Engineer: The target is a kinesin light chain from leotiomyceta, possibly just one domain: MANLASTYWNQGRWKEAEDLGVLVMETRKRVLGHEHPDTLLSMANLAVTLKQLGRSYEAVRLLEECVTLRGQVLGIEHPDTTSCSTALLEWQVET

The starting minibinder is: SPSPLTPEEKVREKAILDAQKSIVVNIILKDFKSAGIDDEEEKAKVLKEIEDTFAARKQAVDDSN

Modelled complex:
Amino acid sequence: MANLASTYWNQGRWKEAEDLGVLVMETRKRVLGHEHPDTLLSMANLAVTLKQLGRSYEAVRLLEECVTLRGQVLGIEHPDTTSCSTALLEWQVET
Amino acid sequence: SPSPLTPEEKVREKAILDAQKSIVVNIILKDFKSAGIDDEEEKAKVLKEIEDTFAARKQAVDDSN
């Protein structure tokens, strides 16, 4: 669970967390492919960072993409898919 | 503009950036290995972009007043 973004989250440095998250996610799309589980992990982590920045619409859209792709790759019952789906539901309710 | 960093704070911020660069580089190197990509030119290009990104961030720390 620990990742680069969590260090910045603890320090309230959300913009730095976003910058690193974008760099890792975009690089992984090039190197691993868009549907690779590690690429999708980076998408989910970036979505959390965007949520903390108050950019809820962007965060929800990115997490929706992650849920869709995880469902296609891993299945709708996979723990990584349900973890994403649960977070997405919570964010939509928090409006 | 934000308050200027002391020389000691600048050293600390740059050390944090160096640690973060190391983590990112290690992540990406593992990704190249797991993907089986043997294109050394593309690897070097990606790593250079990462290096340049962090070098610019470190310069911004030095330029803060």

How does it sit?

Analyst: All structures and binding changes here are computed, with nothing measured at the bench. The binder's first helix lies against a helical surface, with Gln20, Ile23, Val24, Ile27 and Ile28 meeting target Tyr8, Leu4, Leu23, Val24 and Thr27, respectively. Binder Asp31 pairs with target Arg28, while Phe32 and the loop's Ile37 touch target Val31. From the second helix, Glu42 and Glu49 pair with target Arg30, and Phe54 rests on target Leu23.

Engineer: The first trial combines D31I and I50M. Asp31 touches target Arg28 and Leu32, while Ile50 has no steady contact. How does predicted affinity change?

Analyst: It falls sharply, and no reliable pose emerges. Losing the salt bridge is a plausible cause, though the swaps aren't separated.

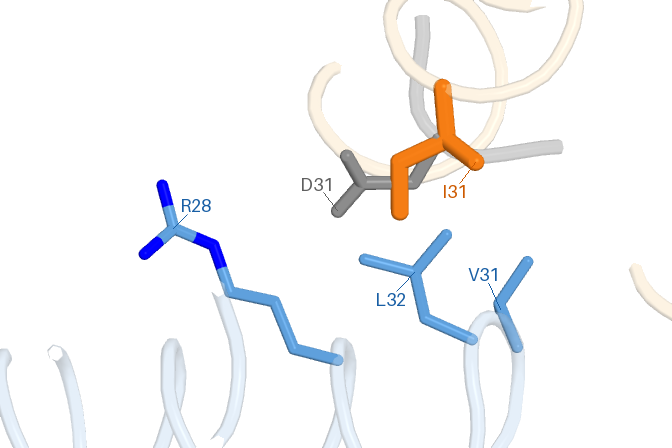
D31I beside target Arg28, Val31 and Leu32, with the old side chain gray, the new one orange and target residues blue. Throughout, dashed lines are the polar contacts of just the one model drawn; the text counts only contacts that most of the models share.

Engineer: F54H replaces the ring on target Leu23. Is binding tighter or looser?

Analyst: Looser, by prediction. The binder's placement becomes uncertain, perhaps because histidine is too polar for a leucine neighbour.

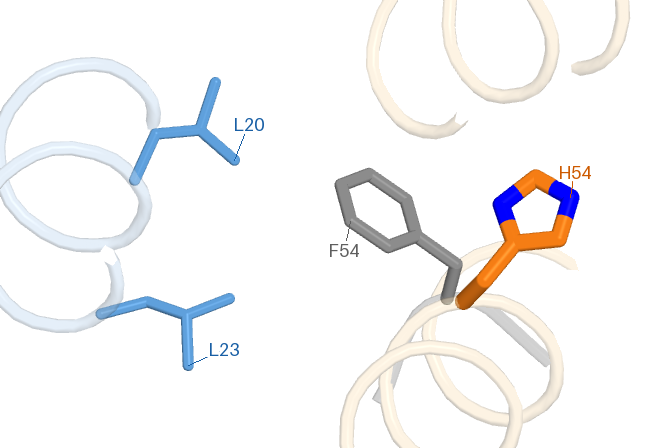
F54H laid onto the earlier design's pose, near target Leu20 and Leu23.

Engineer: Phe32 touches target Val31, and Val46, on the second helix, grazes target Thr27 and Arg30. What's the effect of F32A with V46K?

Analyst: Strongly negative in the prediction, with no dependable pose. Alanine removes nonpolar bulk and lysine brings positive charge near an arginine, so either could contribute.

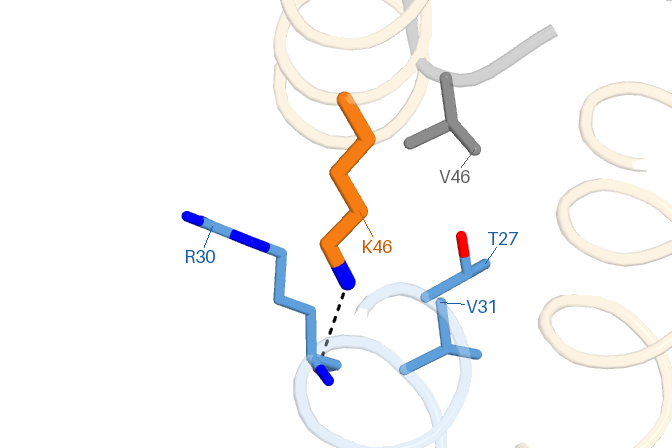
V46K with target Thr27, Arg30 and Val31.

Engineer: Is F32W, enlarging the ring against target Val31, an upgrade?

Analyst: More of a predicted sidegrade. Tryptophan keeps that contact, suggesting either large aromatic serves. Elsewhere, binder Glu13 comes near the like charge of target Glu16.

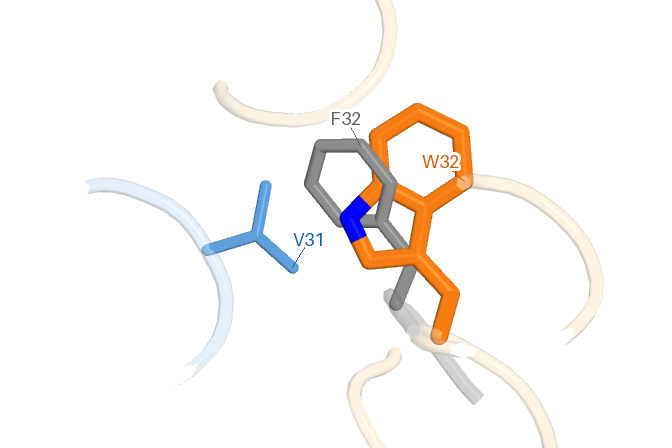
F32W beside target Val31.

Engineer: V46W enlarges the valine that skims target Thr27 and Arg30. What happens to affinity?

Analyst: Predicted affinity falls. The pose is unresolved, so crowding by tryptophan is only a guess.

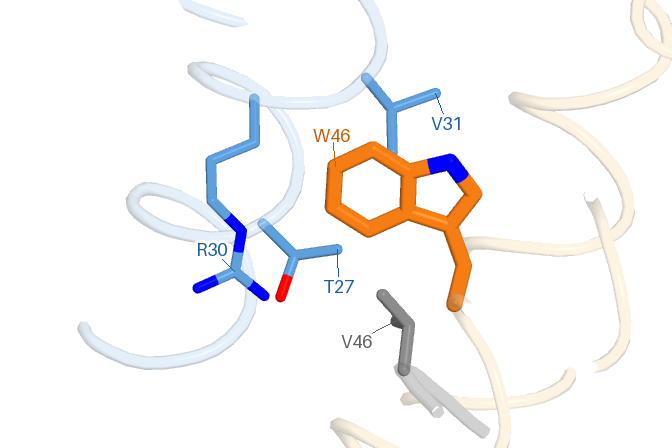
V46W near target Thr27, Arg30 and Val31.

Engineer: E13Q neutralizes a first-helix glutamate with no consistent target contact. Tighter or looser?

Analyst: Tighter, as modelled, making this the incumbent. Gln13 has no consistent contact either, so contacts don't explain the gain. Reduced repulsion from target Glu16 is one possibility.

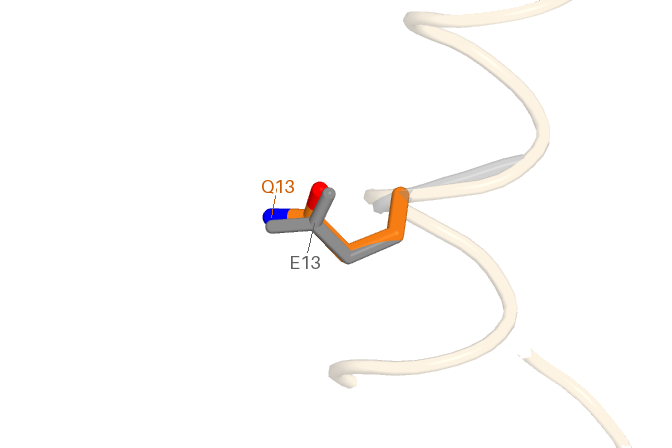
E13Q, with the old binder laid onto the new pose and no target residue close enough to draw.

Engineer: With Gln13 kept, what's the effect of E42F, which gives up a salt bridge to target Arg30?

Analyst: Positive, by prediction, and it joins the incumbent. Phe42 settles against target Val31, while binder Val46 loses contact with target Arg30. Extending the nonpolar cluster probably outweighs the salt bridge, since exposed ion pairs compete with water.

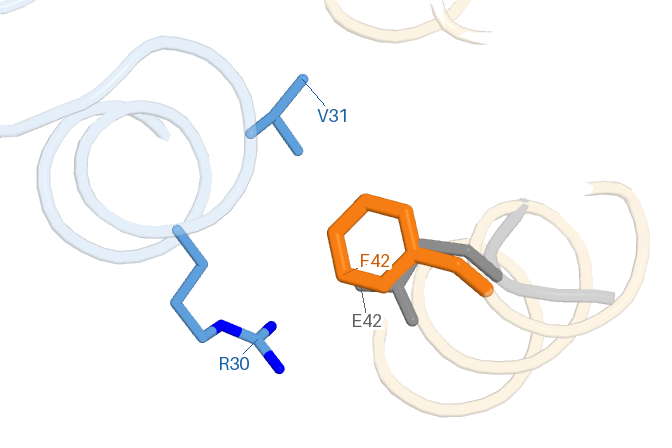
E42F with target Arg30 and Val31.

Engineer: Binder Ile23 now touches target Met1 and Leu4, and Ile27 touches target Met1 and Val24. Is I23W with I27F an upgrade?

Analyst: No, a predicted downgrade. Trp23 reaches target Leu4, Ala5, Leu20 and Val24, but Phe27 only brushes target Arg28. The rings may fit poorly together, though neither can be blamed alone.

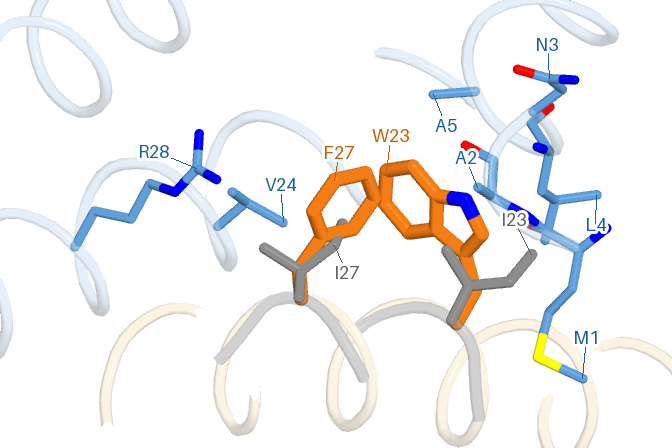
I23W and I27F among target residues including Met1, Leu4, Ala5, Val24 and Arg28.

Engineer: F54V shrinks the side chain on target Leu23. How does affinity respond?

Analyst: Predicted affinity holds steady, so Phe54 stays. Valine scarcely reaches that leucine, but binder Thr53 meets it, Ile50 meets target Thr27, and Gln20 hydrogen-bonds to target Glu16's backbone. Binder Val24, Asp31 and Phe42 lose some packing, so the shifts may cancel.

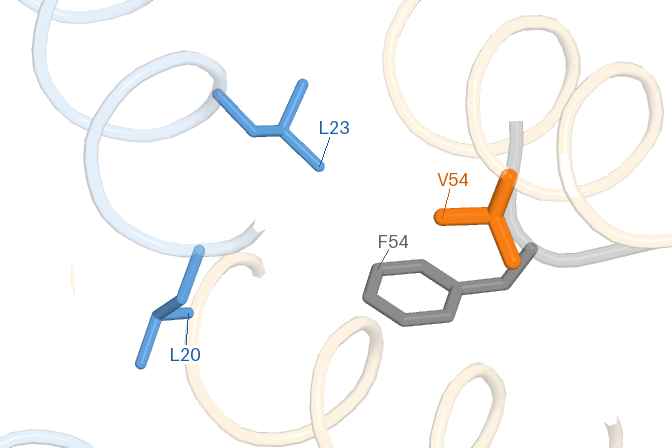
F54V near target Leu20 and Leu23.

Engineer: Asp31 pairs with target Arg28, touches target Leu32 and lies near target Asp38. Does D31L bind more tightly or more loosely?

Analyst: Far more loosely, the prediction says, with no trustworthy pose. Leucine is roughly similar in shape but uncharged, which suggests the salt bridge matters despite the nearby acid.

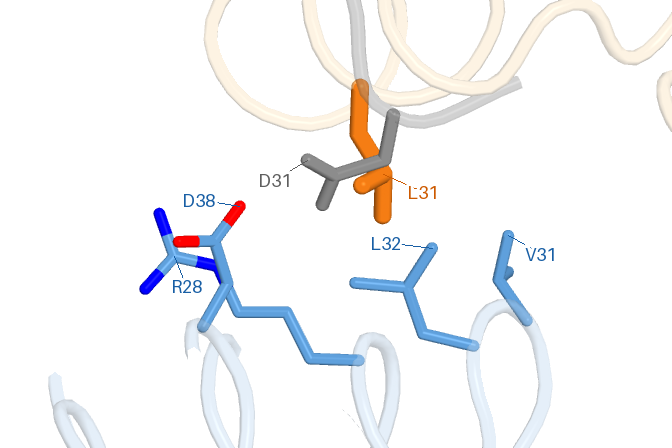
D31L with target Arg28, Val31, Leu32 and Asp38.

Engineer: D31E lengthens that partner of target Arg28, and I37N changes the loop residue on target Val31. Their effect?

Analyst: Strongly negative, as computed, and the binder can't be placed reliably. Keeping the charge doesn't suffice in this pair. Glutamate may be too long, or asparagine too polar.

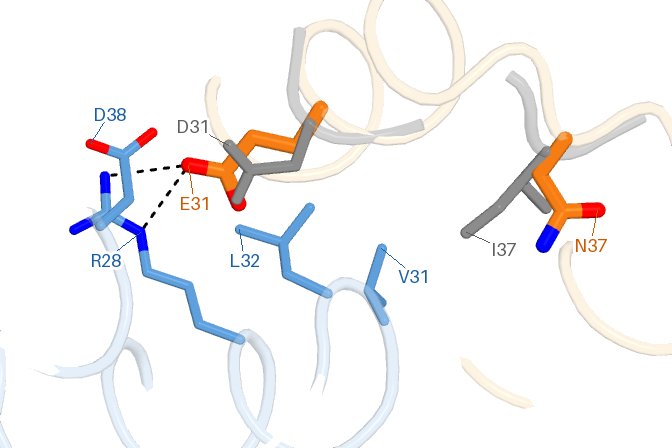
D31E and I37N near target Arg28, Val31, Leu32 and Asp38.

Engineer: In the incumbent, Val46 rests on target Val31. Is V46L an upgrade?

Analyst: No, a modelled downgrade. Leucine meets target Thr27 instead, and binder Gln20, Val24 and Ile37 lose contacts. Along with the tryptophan result, this suggests limited room.

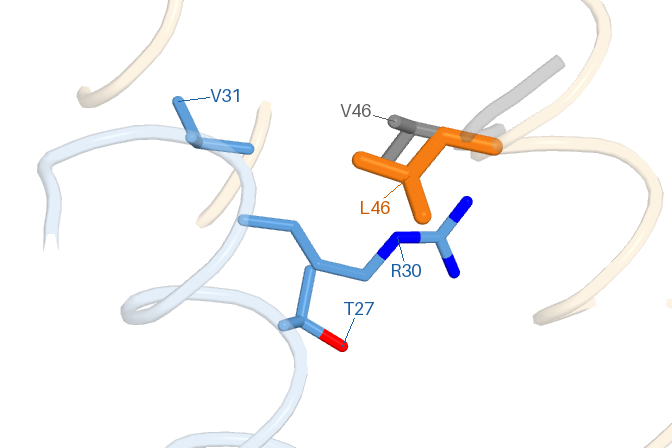
V46L beside target Thr27, Arg30 and Val31.

Engineer: Ala35, late in the first helix, grazes target Leu32. How does A35E change affinity?

Analyst: Predicted affinity stays level, and the swap isn't kept. Glu35 leans on target Leu32 and hydrogen-bonds to target His36, but binder Asp31 loses packing against target Arg28, possibly offsetting those gains.

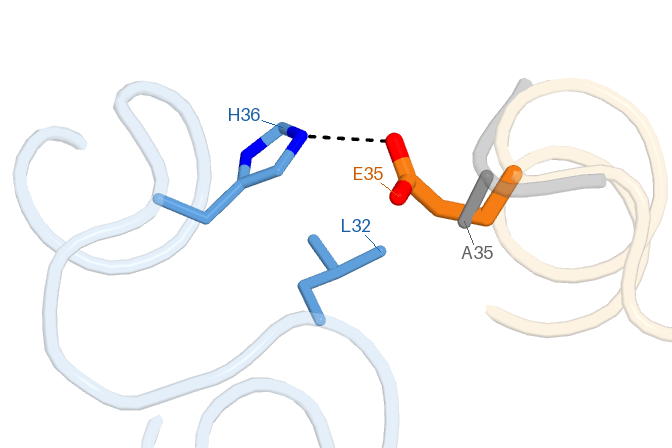
A35E with target Leu32 and His36.

Engineer: I28Q changes the isoleucine lying on target Thr27. Tighter or looser?

Analyst: Much looser, by prediction. Glutamine still touches that threonine, so the contacts don't account for it. Burying a polar amide may be costly.

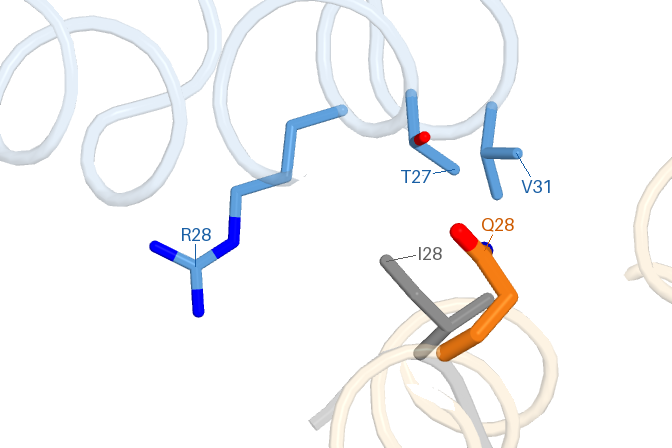
I28Q near target Thr27, Arg28 and Val31.

Engineer: Gln20 touches target Leu4, Tyr8 and Leu20, hydrogen-bonding to the tyrosine. What's the effect of Q20I?

Analyst: Negative, as modelled. Isoleucine meets target Glu16 and Leu20 but leaves the tyrosine. The lost hydrogen bond or an awkward branched shape could be responsible.

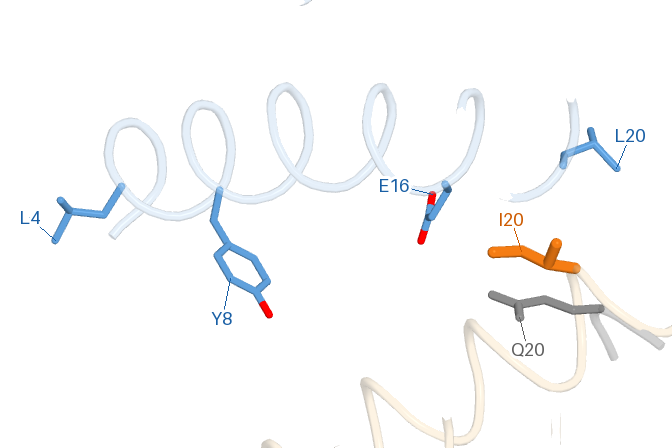
Q20I among target Leu4, Tyr8, Glu16 and Leu20.

Engineer: Binder Ile37 and Phe42 both contact target Val31. Is I37F with F42Y an upgrade?

Analyst: No, a large predicted downgrade. Phe37 has no stable contact, and Tyr42 merely skims target Arg30. The cluster around the valine seems disrupted, though either swap might cause that.

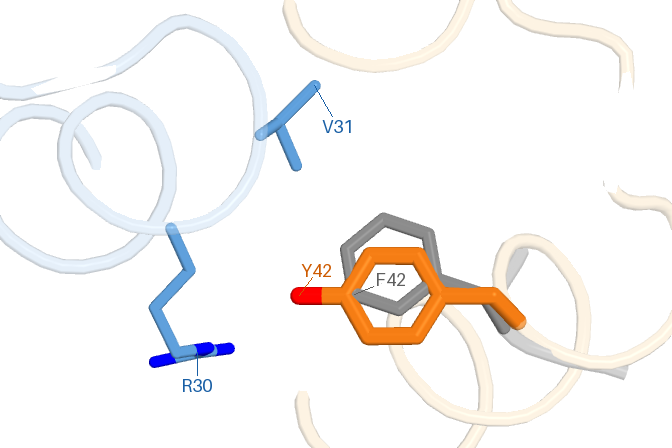
F42Y beside target Arg30 and Val31.

Engineer: I28D and F32T replace the residues on target Thr27 and Val31. What happens to affinity?

Analyst: Predicted affinity drops steeply, leaving no credible pose. Both swaps put smaller, polar groups where nonpolar bulk probably helps.

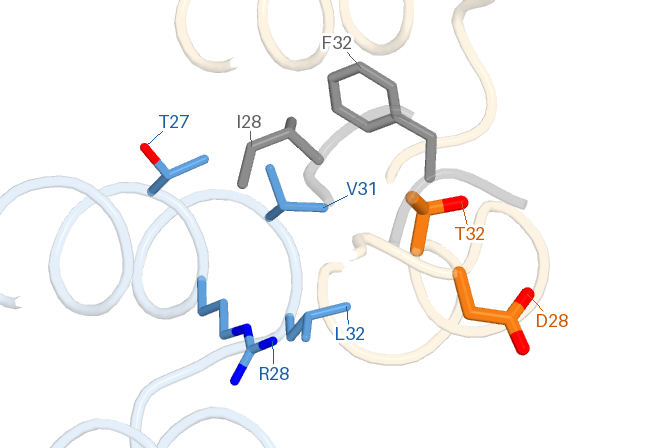
F32T and I28D with target Thr27, Arg28, Val31 and Leu32.

Engineer: F32S alone removes the ring from target Val31. Tighter or looser?

Analyst: Far looser in the prediction. Serine hardly reaches the valine, and binder Gln20 and Val24 lose their packing on target Leu20 and Val24. The ring may help seat the whole helix.

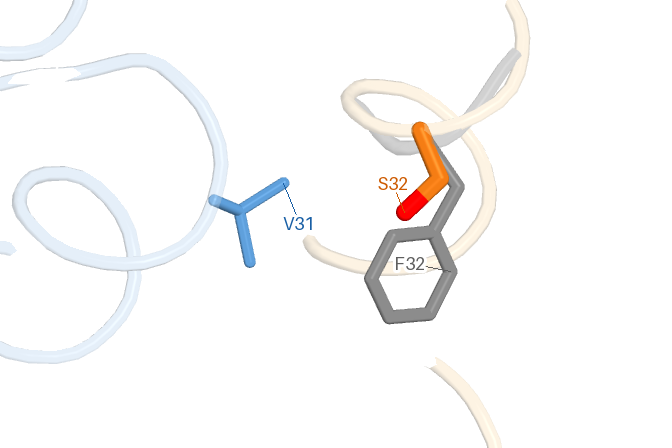
F32S beside target Val31.

Engineer: Ile16, on the first helix, grazes target Tyr8, while Gln20 hydrogen-bonds to it and touches target Leu4 and Leu20. What's the effect of I16D with Q20G?

Analyst: Positive, by prediction, and both enter the incumbent. Asp16 forms a salt bridge with Arg13 in a target loop, despite nearby target Glu16. Gly20 only brushes target Tyr8 and Leu20. The new ion pair may help, or glycine may allow a closer approach, but neither swap is isolated.

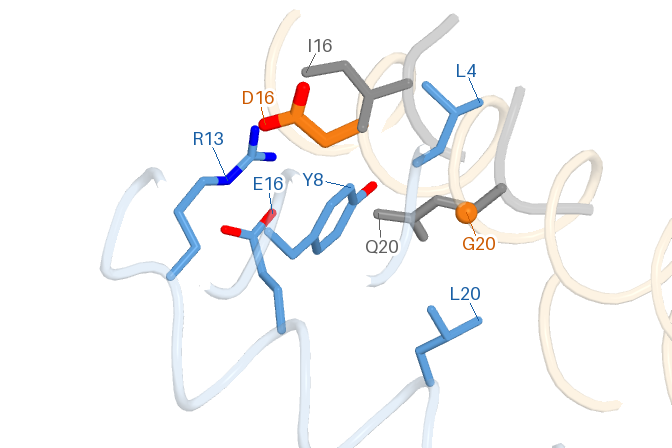
Q20G and I16D among target Leu4, Tyr8, Arg13, Glu16 and Leu20.

Engineer: Which design ranks best overall?

Analyst: The one carrying E13Q, I16D, Q20G and E42F, predicted to bind far better than the start: SPSPLTPEEKVRQKADLDAGKSIVVNIILKDFKSAGIDDEEFKAKVLKEIEDTFAARKQAVDDSN

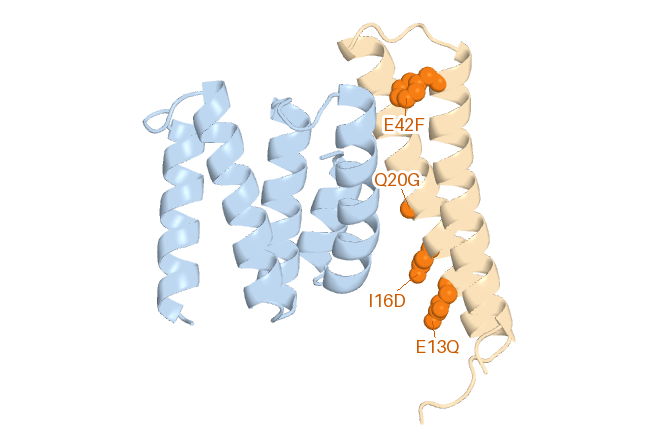
The whole final complex, with the target pale blue, the binder pale orange and side chains that differ from the start as orange spheres.

Engineer: What does this target want from a binder?

Analyst: The predictions favor a nonpolar stripe of binder Ile23, Val24, Ile27 and Ile28 running from target Leu4 to Thr27. They also favor surrounding target Val31 with a large aromatic at binder position 32, plus Ile37, Phe42 and a compact Val46. Position 54, near target Leu23, accepts nonpolar phenylalanine or valine.

Around that core, the favored design sets acids opposite arginines, with binder Asp31, Asp16 and Glu49 facing target Arg28, Arg13 and Arg30. The evidence is strongest for Asp31, while Asp16 and Gly20 are supported only as a pair, and Glu49 is never varied.

The predictions argue against polar replacements at binder positions 28 and 32, histidine at 54, nonpolar residues at 31, isoleucine at 20 and extra bulk at 46. They also disfavor enlarging 23 and 27 together, or 37 and 42 together.